Antibody Fv variants against a bacterial DUF86 domain-containing protein

A helical glutamate, approached by both antibody chains, is the most distinctive residue of this site on a bacterial DUF86 domain-containing protein. All structures and binding changes described here are computational predictions, not experimental observations.

Target sequence: MSNEELESFEALTGRFARLSDIIIQKVLRYFDVLDLEDTGTVRDRINRAEKKGVIETAEDFIQIRLLRNEIAHEYKSDTIYAIFESVLELTPILLKSIEKIISYSTRYTDPI

Starting Fv: VH: EVQLQQSGPVLVKPGASVKISCKASGYDFTKYNIHWVRQSNGKSLEWIGRIRNIIGAKSYKHNFKDKASLTVDKSSSTAYMELHSLTSEDSAVYYCARHFFSYWGQGTTLTVSS VL: QAVVTQESALTTSPGETVTLTCRSSTGAVGEGITANWVQEKPDHLFTGLIAGTTLRAPGVPARFSGSLIGDKAALTITGAQTEDEAIYFCALVIGTLRVFGGGTKLTVL

Folding the sequences together gives this model.
């Protein structure tokens, strides 16, 4: 693997970690606050997001959360290639949730 | 120097369970992913699932979700696949492979025969 | 369920450039789908060649390259050699799943 290719994957990995944090820790939490359901763990938040239709599969987002934690702890180690495989796998799932997030958010902008 | 050594060939009857091992050497096993793949009739490859060795997270092809169970033993650098409720259609050569399918084990021939 | 399609067989000659392709029935490669390429030589000797659609695995000869051609993954062998006679599988990564194609038998005459 060339240095340019490695730098590209490191950049993708960093963007994956940041986007997963924004979605899980801010956007989904904010939806729970607005729905008066902001209790429990991050796993509870992800499970609620699935029931709301904001994400397709809670299991996949639990994997996204676990991968984000691995990136935070293992980024500069010998595990970089296993991390790249997992980032390539989960990035499309993470991006697909954006459309559902936008659609769900419109319920808060309707006038009463 | 990366090697994946699988357990030997297995002959079992329908309805049995079998556990295939994949022992890794030449690298830090705990920091890599292991995939399981089978080859039927010496032709087609079918992905069964993968396990992320560091945290034990698993993913399976849908039709294998109740057929296969993936585990790891970090202390022995060994991945395992247990196959349940075997039928003659499960007869195949089963492989373990490292992440990105970069390195493969030698294969384990499973024969399910009455 | 995604179906992954490859050419069943291709023939080339030493020194020529040959390109193998791999497509999904359910989406374009490069739009959330990436490809792995695997070589099978006699005695069930499997070796990974390409990951992430374009990344050559360590130790793989430079004549092997991965790319996108339209909505397909492509494996190109630039200056094929007789030892490249093998079966080549692609595995498409679709979500957390991998789906193998039927394999392309490459003959080098």
């Amino acid at each position: 693997m060339s240095n340019e290719e490695l730098e590209s994957f490191e950049a993708l990995t960093g963007r994956f970690a940041r986007l997963s944090d924004i979605i899980i820790q801010k956007v989904l939490r904010y939806f729970d606050v607005l729905d008066l359901e902001d209790t429990g763990t991050v796993r509870d938040r992800i499970n609620r997001a699935e029931k709301k239709g904001v994400i397709e599969t809670a299991e996949d987002f639990i994997q996204i959360r676990l991968l984000r934690n691995e990136i935070a702890h293992e980024y500069k180690s010998d595990t970089i290639y296993a991390i790249f495989e997992s980032v390539l796998e989960l990035t499309p799932i993470l991006l697909k949730s954006i459309e559902k997030i936008i659609s769900y958010s419109t319920r808060y902008t309707d006038p009463i | 120097e990366v090697q994946l050594q699988q357990s030997g060939p297995v002959l079992v009857k329908p309805g049995a369970s079998v556990k295939i091992s994949c022992k890794a050497s030449g690298y830090d096993f705990t920091k890599y992913n292991i995939h399981w793949v089978r080859q039927s009739n010496g032709k087609s490859l079918e992905w069964i699932g993968r396990i992320r060795n560091i945290i034990g997270a698993k993913s399976y092809k849908h039709n294998f979700k109740d057929k296969a169970s993936l585990t790891v033993d970090k202390s022995s650098s060994t991945a395992y696949m247990e196959l349940h409720s075997l039928t003659s259609e499960d007869s195949a050569v089963y492989y373990c492979a490292r992440h990105f399918f970069s390195y493969w084990g030698q294969g384990t021939t499973l024969t399910v025969s009455s | 369920q995604a179906v992954v399609t490859q050419e069943s067989a291709l023939t080339t000659s030493p020194g020529e450039t040959v390109t193998l392709t791999c497509r999904s029935s359910t989406g374009a490669v490069g739009e959330g789908i990436t490809a792995n390429w695997v070589q099978e030589k006699p005695d069930h000797l499997f070796t990974g060649l390409i990951a992430g659609t374009t990344l050559r695995a360590p130790g793989v000869p430079a004549r092997f390259s991965g790319s996108l051609i339209g909505d397909k993954a492509a494996l190109t062998i630039t200056g094929a050699q007789t030892e490249d006679e093998a079966i080549y599988f692609c595995a498409l990564v679709i979500g957390t799943l991998r789906v193998f194609g039927g394999g392309t038998k490459l003959t080098v005459l």

Numbering is sequential along each chain. In the starting design this glutamate, target Glu85, meets heavy-chain Asn33, His35, His99 and Phe100 and light-chain Arg98. Target Glu89 lies a helical turn away, and target Phe9, Tyr81, Phe84 and Leu88 offer nonpolar surface. The starting design is the first running best.

Variant 1. Heavy-chain Y32R + N33W is predicted to be very harmful. In the running best, Tyr32 hydrogen-bonds to the backbone of target Asp78, and Asn33 to target Glu85. The variant cannot be placed reliably, so its contacts are unknown. Tryptophan may be too bulky for the space beside Glu85, but either edit could be responsible.

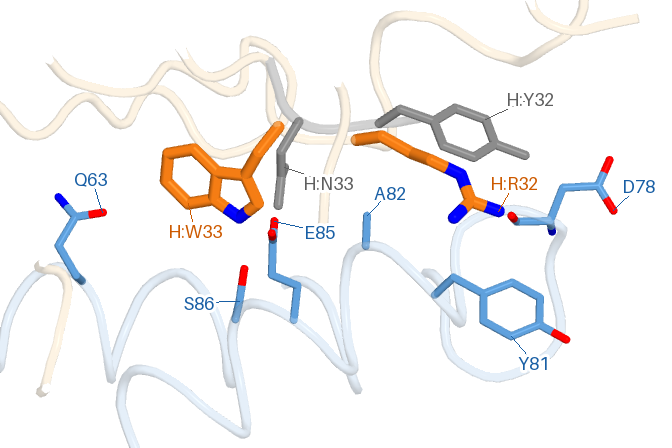
Heavy-chain Y32R + N33W laid onto the earlier design's pose near target Asp78, Ala82 and Glu85, with old side chains gray, new ones orange and target residues blue. Throughout, dashed lines are the polar contacts of just the one model drawn; a bond that most other predictions lack is treated as absent in the text.

Variant 2. Heavy-chain H35Y + light-chain G95Q is expected to reduce affinity. His35 hydrogen-bonds to and rests against target Glu85, while Gly95 only grazes target Glu89 and Ile93. No dependable bound structure emerges. Both replacements are larger, so crowding is a possible cause.

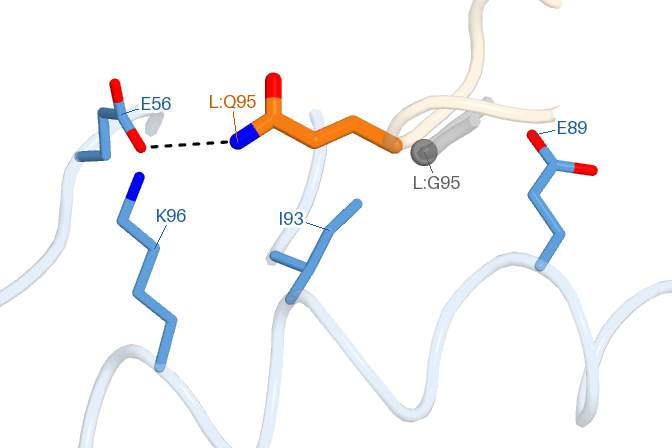
Light-chain G95Q near target Glu89 and Ile93.

Variant 3. Heavy-chain I54Y is predicted to be harmless, leaving binding about level. In CDR-H2, Ile54 lies against target Glu70 and Glu74, whereas tyrosine keeps only Glu70. Elsewhere, heavy-chain Asn33 gains a hydrogen bond to target Ser86. The ring appears tolerated without benefit, and isoleucine stays.

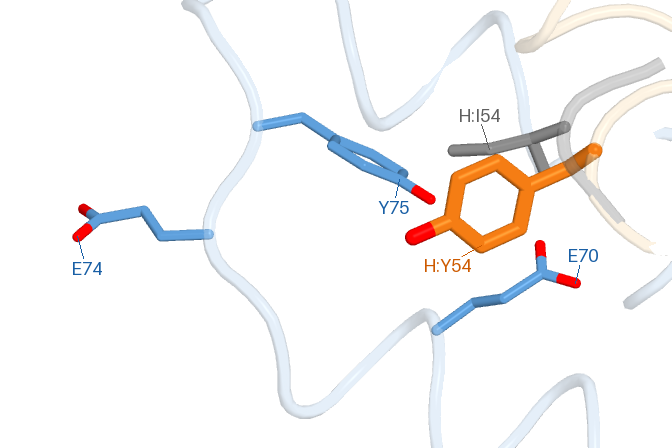
Heavy-chain I54Y with target Glu70, Glu74 and Tyr75.

Variant 4. Heavy-chain H99S + light-chain T96K gives a predicted gain. Ser99 gives up the histidine's packing with target Tyr81 and Ala82, but keeps contact with Glu85 and hydrogen-bonds to it. In CDR-L3, Lys96 rests against target Glu89 as threonine did and also reaches target Asp60 in a salt bridge. Heavy-chain residues 31 to 33 gain contacts around target Tyr81 and Ala82. A long cation plausibly suits this acidic patch, although the two edits cannot be credited separately. Both enter the running best.

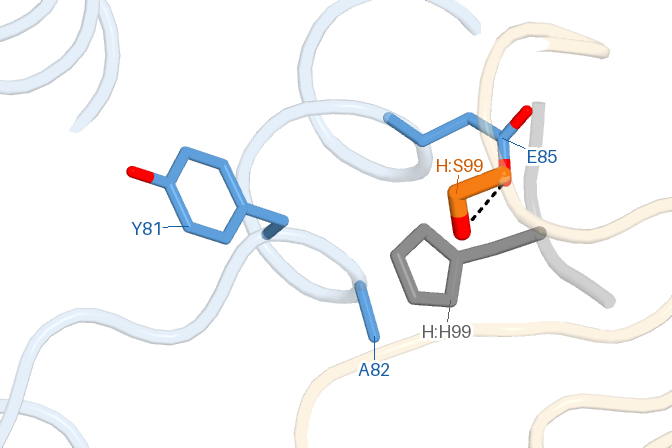
Heavy-chain H99S beside target Tyr81, Ala82 and Glu85.

Variant 5. With heavy-chain R52L, computed binding goes up. Arg52 forms a salt bridge with target Glu70 and a hydrogen bond to Ser86, whereas leucine only brushes target Ser86 and Glu89. Heavy-chain Asn33 now bonds to Ser86 and heavy-chain Ile54 settles against Glu70, though some other contacts lapse. Removing the long arginine may let its neighbors fit better, outweighing the lost salt bridge. Leu52 is carried forward.

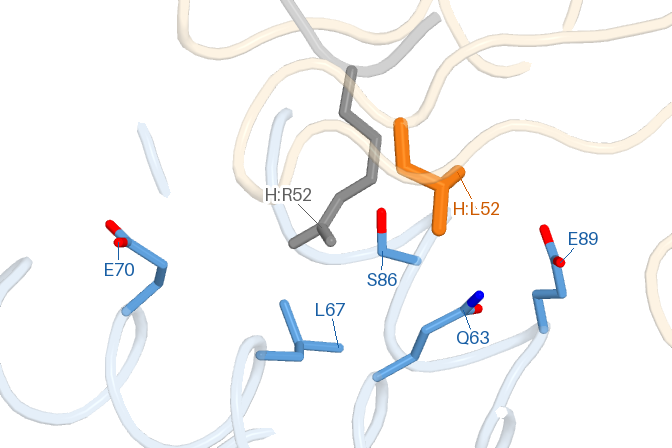
Heavy-chain R52L among target Glu70, Ser86 and Glu89.

Variant 6. Heavy-chain I55W + F100R brings a large predicted loss. Ile55 nestles against target Gln63, Leu66 and Leu67. Phe100 contacts target Tyr81, Phe84, Glu85 and Leu88, and its backbone hydrogen-bonds to Glu85. The variant's placement is too uncertain to assign contacts. Extra bulk in the first patch or a charge in the largely nonpolar second could account for the loss.

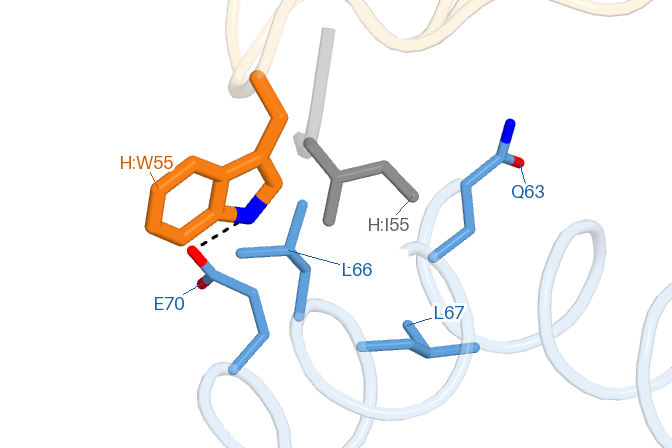
Heavy-chain I55W with target Gln63, Leu66 and Leu67.

Variant 7. Heavy-chain Y32D + N33K is predicted to be harmful. Asp32 keeps the tyrosine's contact with target Ala82 but loses Tyr81. Where Asn33 hydrogen-bonds to target Glu85 and Ser86, lysine forms a salt bridge with Glu85 and bonds to Ser86 and the Ala82 backbone. However, heavy-chain Ile54 and Ile55 lose packing with target Glu70 and Leu67, respectively. The new charges may cost more to accommodate than they return.

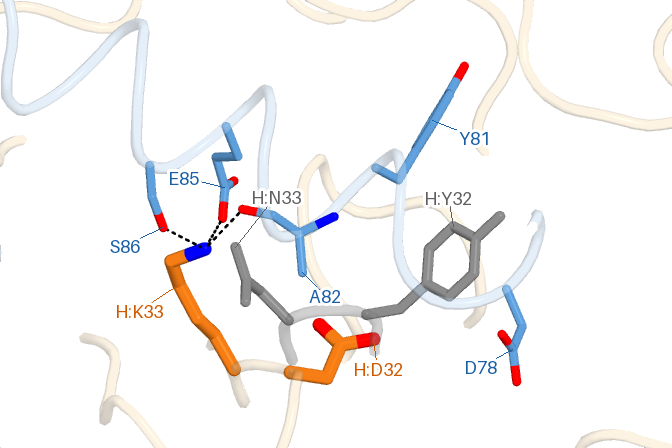
Heavy-chain Y32D + N33K near target Tyr81, Ala82, Glu85 and Ser86.

Variant 8. Light-chain L55I leaves computed binding essentially unchanged. Leu55, in CDR-L2, touches target Phe9 and Phe84, and isoleucine retains only Phe84. Heavy-chain Ser99 picks up a hydrogen bond to target Glu85. A similar aliphatic side chain seems to serve about equally well, and the running best keeps leucine.

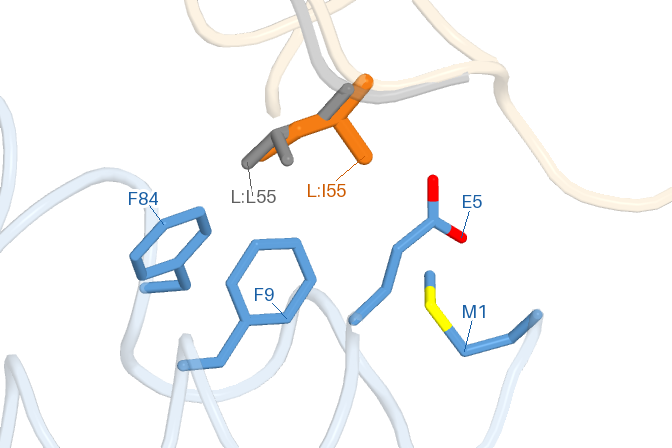
Light-chain L55I beside target Glu5, Phe9 and Phe84.

Variant 9. Heavy-chain N33D + light-chain L55N is expected to reduce affinity sharply. Asn33 bonds to target Glu85 and Ser86, and Leu55 lies against target Phe9 and Phe84. No trustworthy complex is obtained for the variant. Aspartate would put a negative charge beside Glu85, and asparagine a polar group against aromatic rings, so both are plausible liabilities.

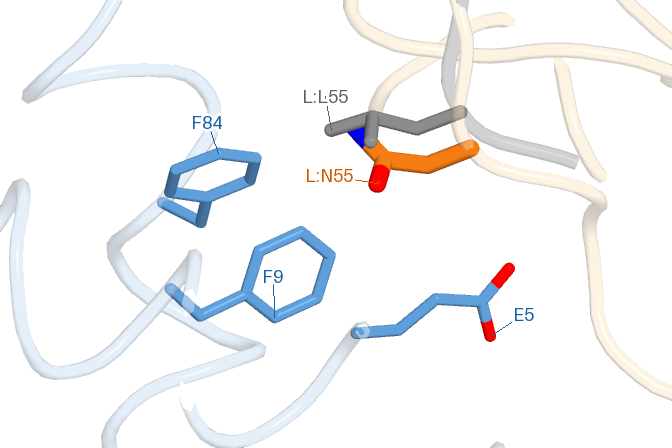
Light-chain L55N with target Glu5, Phe9 and Phe84.

Variant 10. For light-chain L55D + R98L, computed binding goes down steeply. Asp55 still touches target Phe9, but loses the leucine's contact with Phe84 and sits near the like charge of target Glu5. Arg98 forms salt bridges with target Glu85 and Glu89, whereas Leu98 has no persistent partner. Both edits appear to worsen the charge match with this acidic surface.

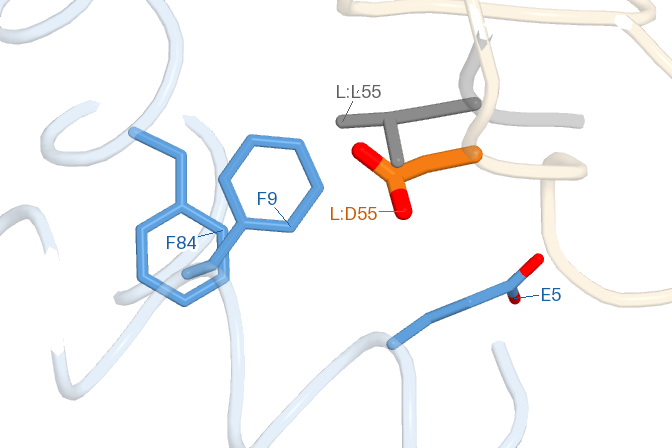
Light-chain L55D near target Glu5, Phe9 and Phe84.

Variant 11. Light-chain K96Y produces a predicted loss. Tyrosine replaces the salt bridge to target Asp60 with a hydrogen bond and spreads across target Asp60, Gln63, Glu89, Leu90 and Ile93. Because this edit is made alone, it suggests that positive charge here is worth more than broader packing.

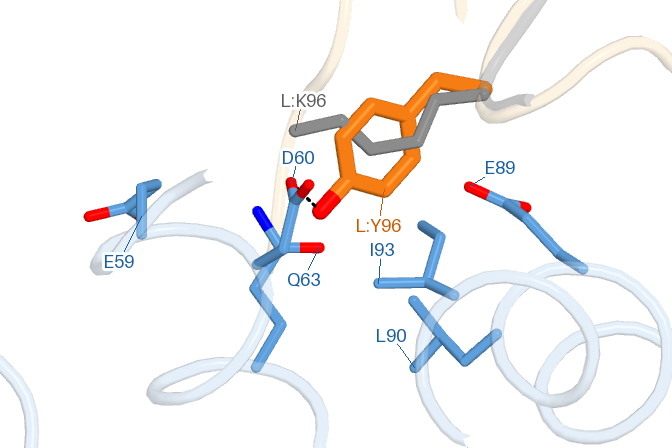
Light-chain K96Y among target Asp60, Gln63, Glu89, Leu90 and Ile93.

Variant 12. Heavy-chain H35K is predicted to be strongly harmful. The histidine's hydrogen bond to target Glu85 becomes a salt bridge with packing. Elsewhere, heavy-chain Lys31 loses its salt bridge to target Glu74, and light-chain Leu55 leaves target Phe9. A flexible lysine may be costly to strip of water and a poor substitute for the ring's geometry, despite its complementary charge.

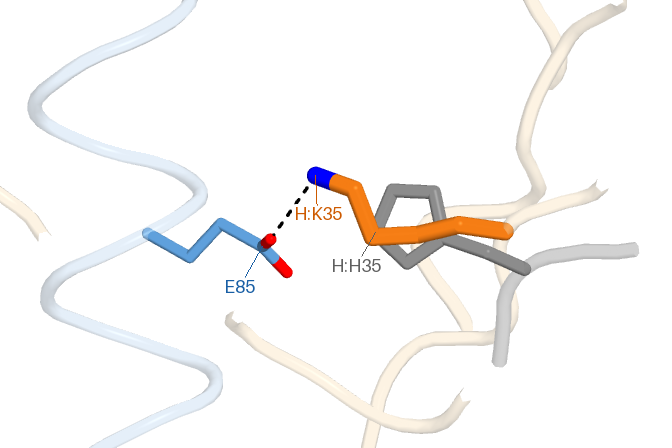
Heavy-chain H35K beside target Glu85.

Variant 13. Heavy-chain H35N gives a large predicted loss. Asparagine scarcely reaches target Glu85, and the histidine's hydrogen bond disappears. A new bond from heavy-chain Ser99 to Glu85 does not compensate. Together with the lysine and tyrosine variants, this suggests that position 35 depends on histidine's particular reach and shape.

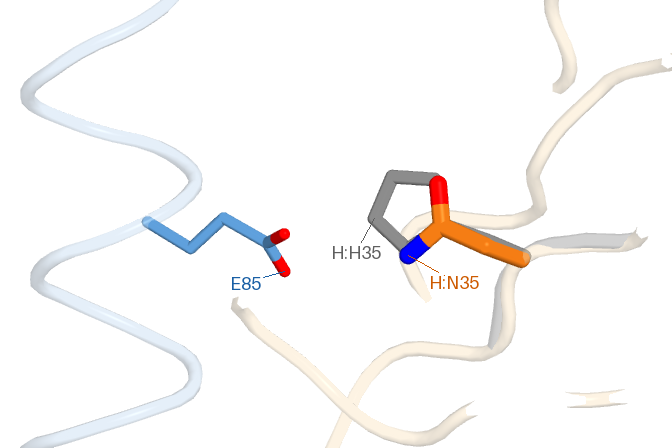
Heavy-chain H35N beside target Glu85.

Variant 14. Heavy-chain S99F + F100I is expected to reduce affinity. Ser99 sits against target Glu85, but phenylalanine hardly meets it. Ile100 only skims target Tyr81, Phe84 and Glu85, losing Phe100's contact with Leu88 and its backbone hydrogen bond. CDR-H3 seems to sit less snugly on the helix, though either edit could cause this.

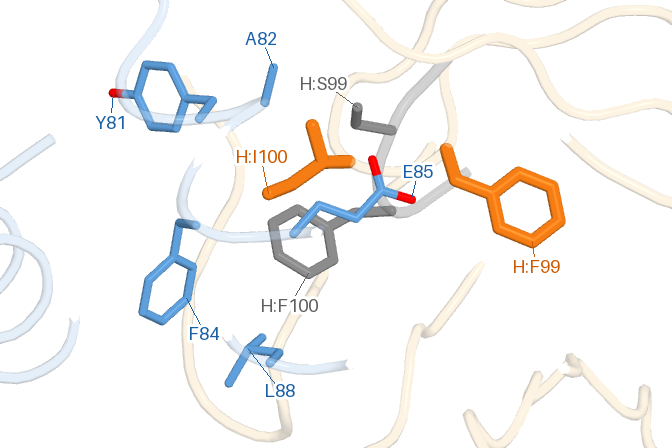
Heavy-chain S99F + F100I with target Tyr81, Phe84, Glu85 and Leu88.

Variant 15. Heavy-chain Y32S + S99H is expected to enhance affinity. Ser32 gives up the tyrosine's packing with target Tyr81 and Ala82, only grazing the latter, while the restored His99 covers both as well as Glu85. Heavy-chain Asn33 adds a hydrogen bond to the Ala82 backbone, and light-chain Lys96 adds one to target Gln63. Histidine's removal was part of the predicted gain in variant 4, so its value may depend on a small neighbor at position 32, or the partner edits may drive both results. Both edits join the running best.

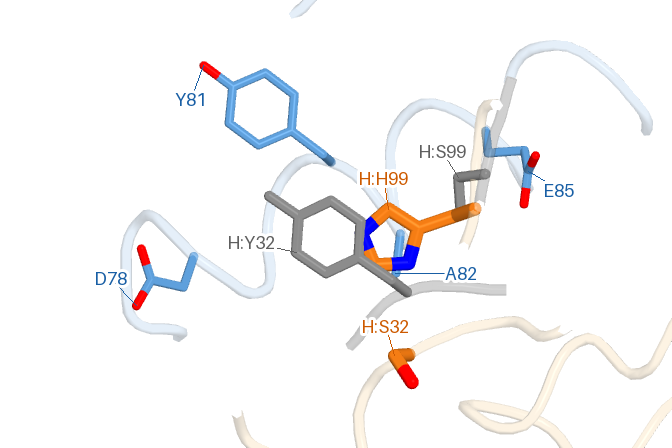
Heavy-chain Y32S + S99H near target Asp78, Tyr81, Ala82 and Glu85.

Variant 16. With heavy-chain N33Q + light-chain G32L, computed binding goes down. Gln33 keeps the bond to target Ser86 and reaches Glu89, but loses the asparagine's hydrogen bonds to Glu85 and the Ala82 backbone. Leu32 rests on target Pro92, which glycine hardly contacts. The longer amide may be out of register with its partners, although a cost from leucine cannot be excluded.

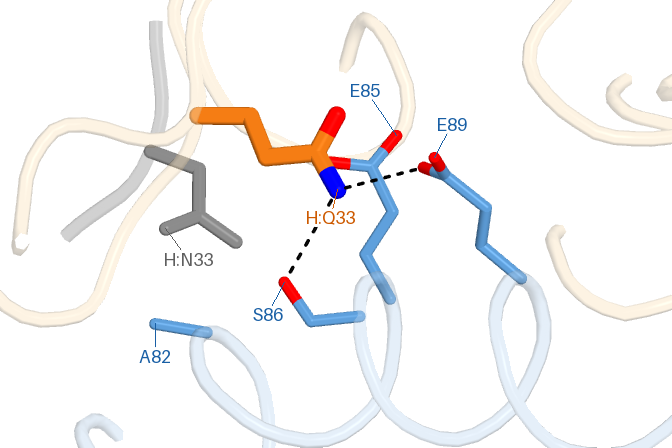
Heavy-chain N33Q among target Ala82, Glu85, Ser86 and Glu89.

Variant 17. Heavy-chain I54R + light-chain G52F is predicted to be very harmful. Ile54 contacts target Glu70 and Ile83, whereas arginine forms salt bridges with Glu70 and Glu74. Phe52 lies against target Phe9, Phe84 and Leu88, where glycine makes little contact. These apparently favorable additions do not explain the result. Heavy-chain Ile55 does lose target Gln63 and Leu67, which may indicate a disturbed fit.

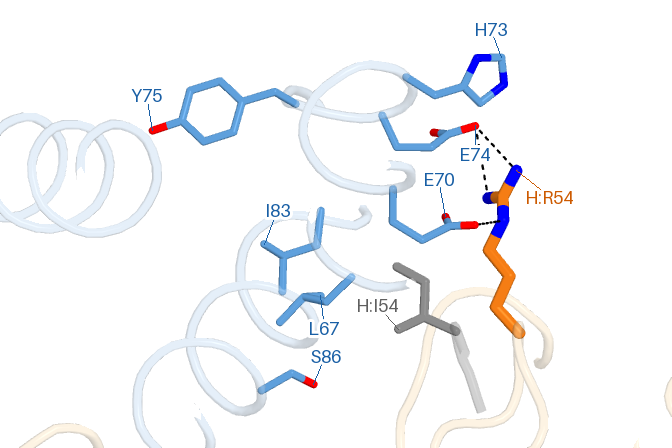
Heavy-chain I54R near target Glu70, Glu74 and Ile83.

The best design overall is variant 15, with a confidently modelled interface and a large predicted gain over the start. It differs from the start by heavy-chain Y32S + R52L and light-chain T96K, since heavy-chain position 99 has returned to histidine.

Final Fv: VH: EVQLQQSGPVLVKPGASVKISCKASGYDFTKSNIHWVRQSNGKSLEWIGRILNIIGAKSYKHNFKDKASLTVDKSSSTAYMELHSLTSEDSAVYYCARHFFSYWGQGTTLTVSS VL: QAVVTQESALTTSPGETVTLTCRSSTGAVGEGITANWVQEKPDHLFTGLIAGTTLRAPGVPARFSGSLIGDKAALTITGAQTEDEAIYFCALVIGKLRVFGGGTKLTVL

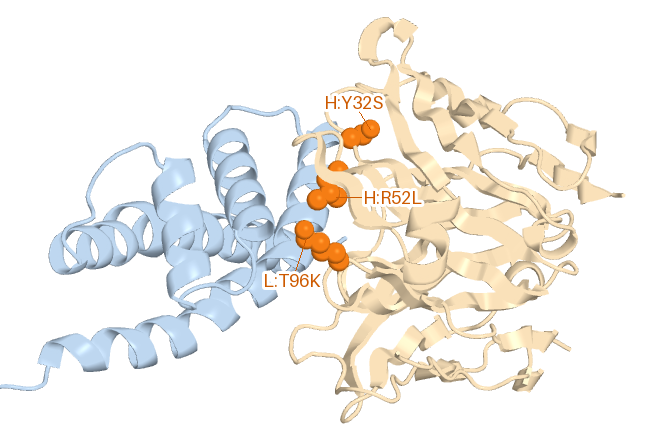
The whole final complex, with the target pale blue, the binder pale orange and side chains that differ from the start as orange spheres.

The predictions favor a binder that meets target Glu85 with well-placed hydrogen bonds from heavy-chain His35 and Asn33. The evidence is firmest for His35, since Asn33 is only edited alongside other residues. Positive charge suits light-chain Arg98 at target Glu85 and Glu89, and light-chain Lys96 at target Asp60. Heavy-chain Arg50 and Lys31, neither of them varied, pair with target Glu89 and Glu70, respectively.

Around this polar center, the favored design places aromatic heavy-chain Phe100 against target Tyr81, Phe84 and Leu88, with His99 alongside. Aliphatic heavy-chain Ile54 and Ile55 cover target Ile83, Leu66 and Leu67, and light-chain Leu55 covers target Phe9. Heavy-chain position 52 does better with leucine than arginine, and a small serine suits heavy-chain position 32 when paired with His99.

The predictions argue against acidic residues facing target glutamates, polar or charged replacements at the nonpolar contacts, and larger side chains at heavy-chain positions 33 and 35. Although the site is acidic, an added salt bridge does not by itself raise predicted affinity, particularly when it replaces a side chain that already fits.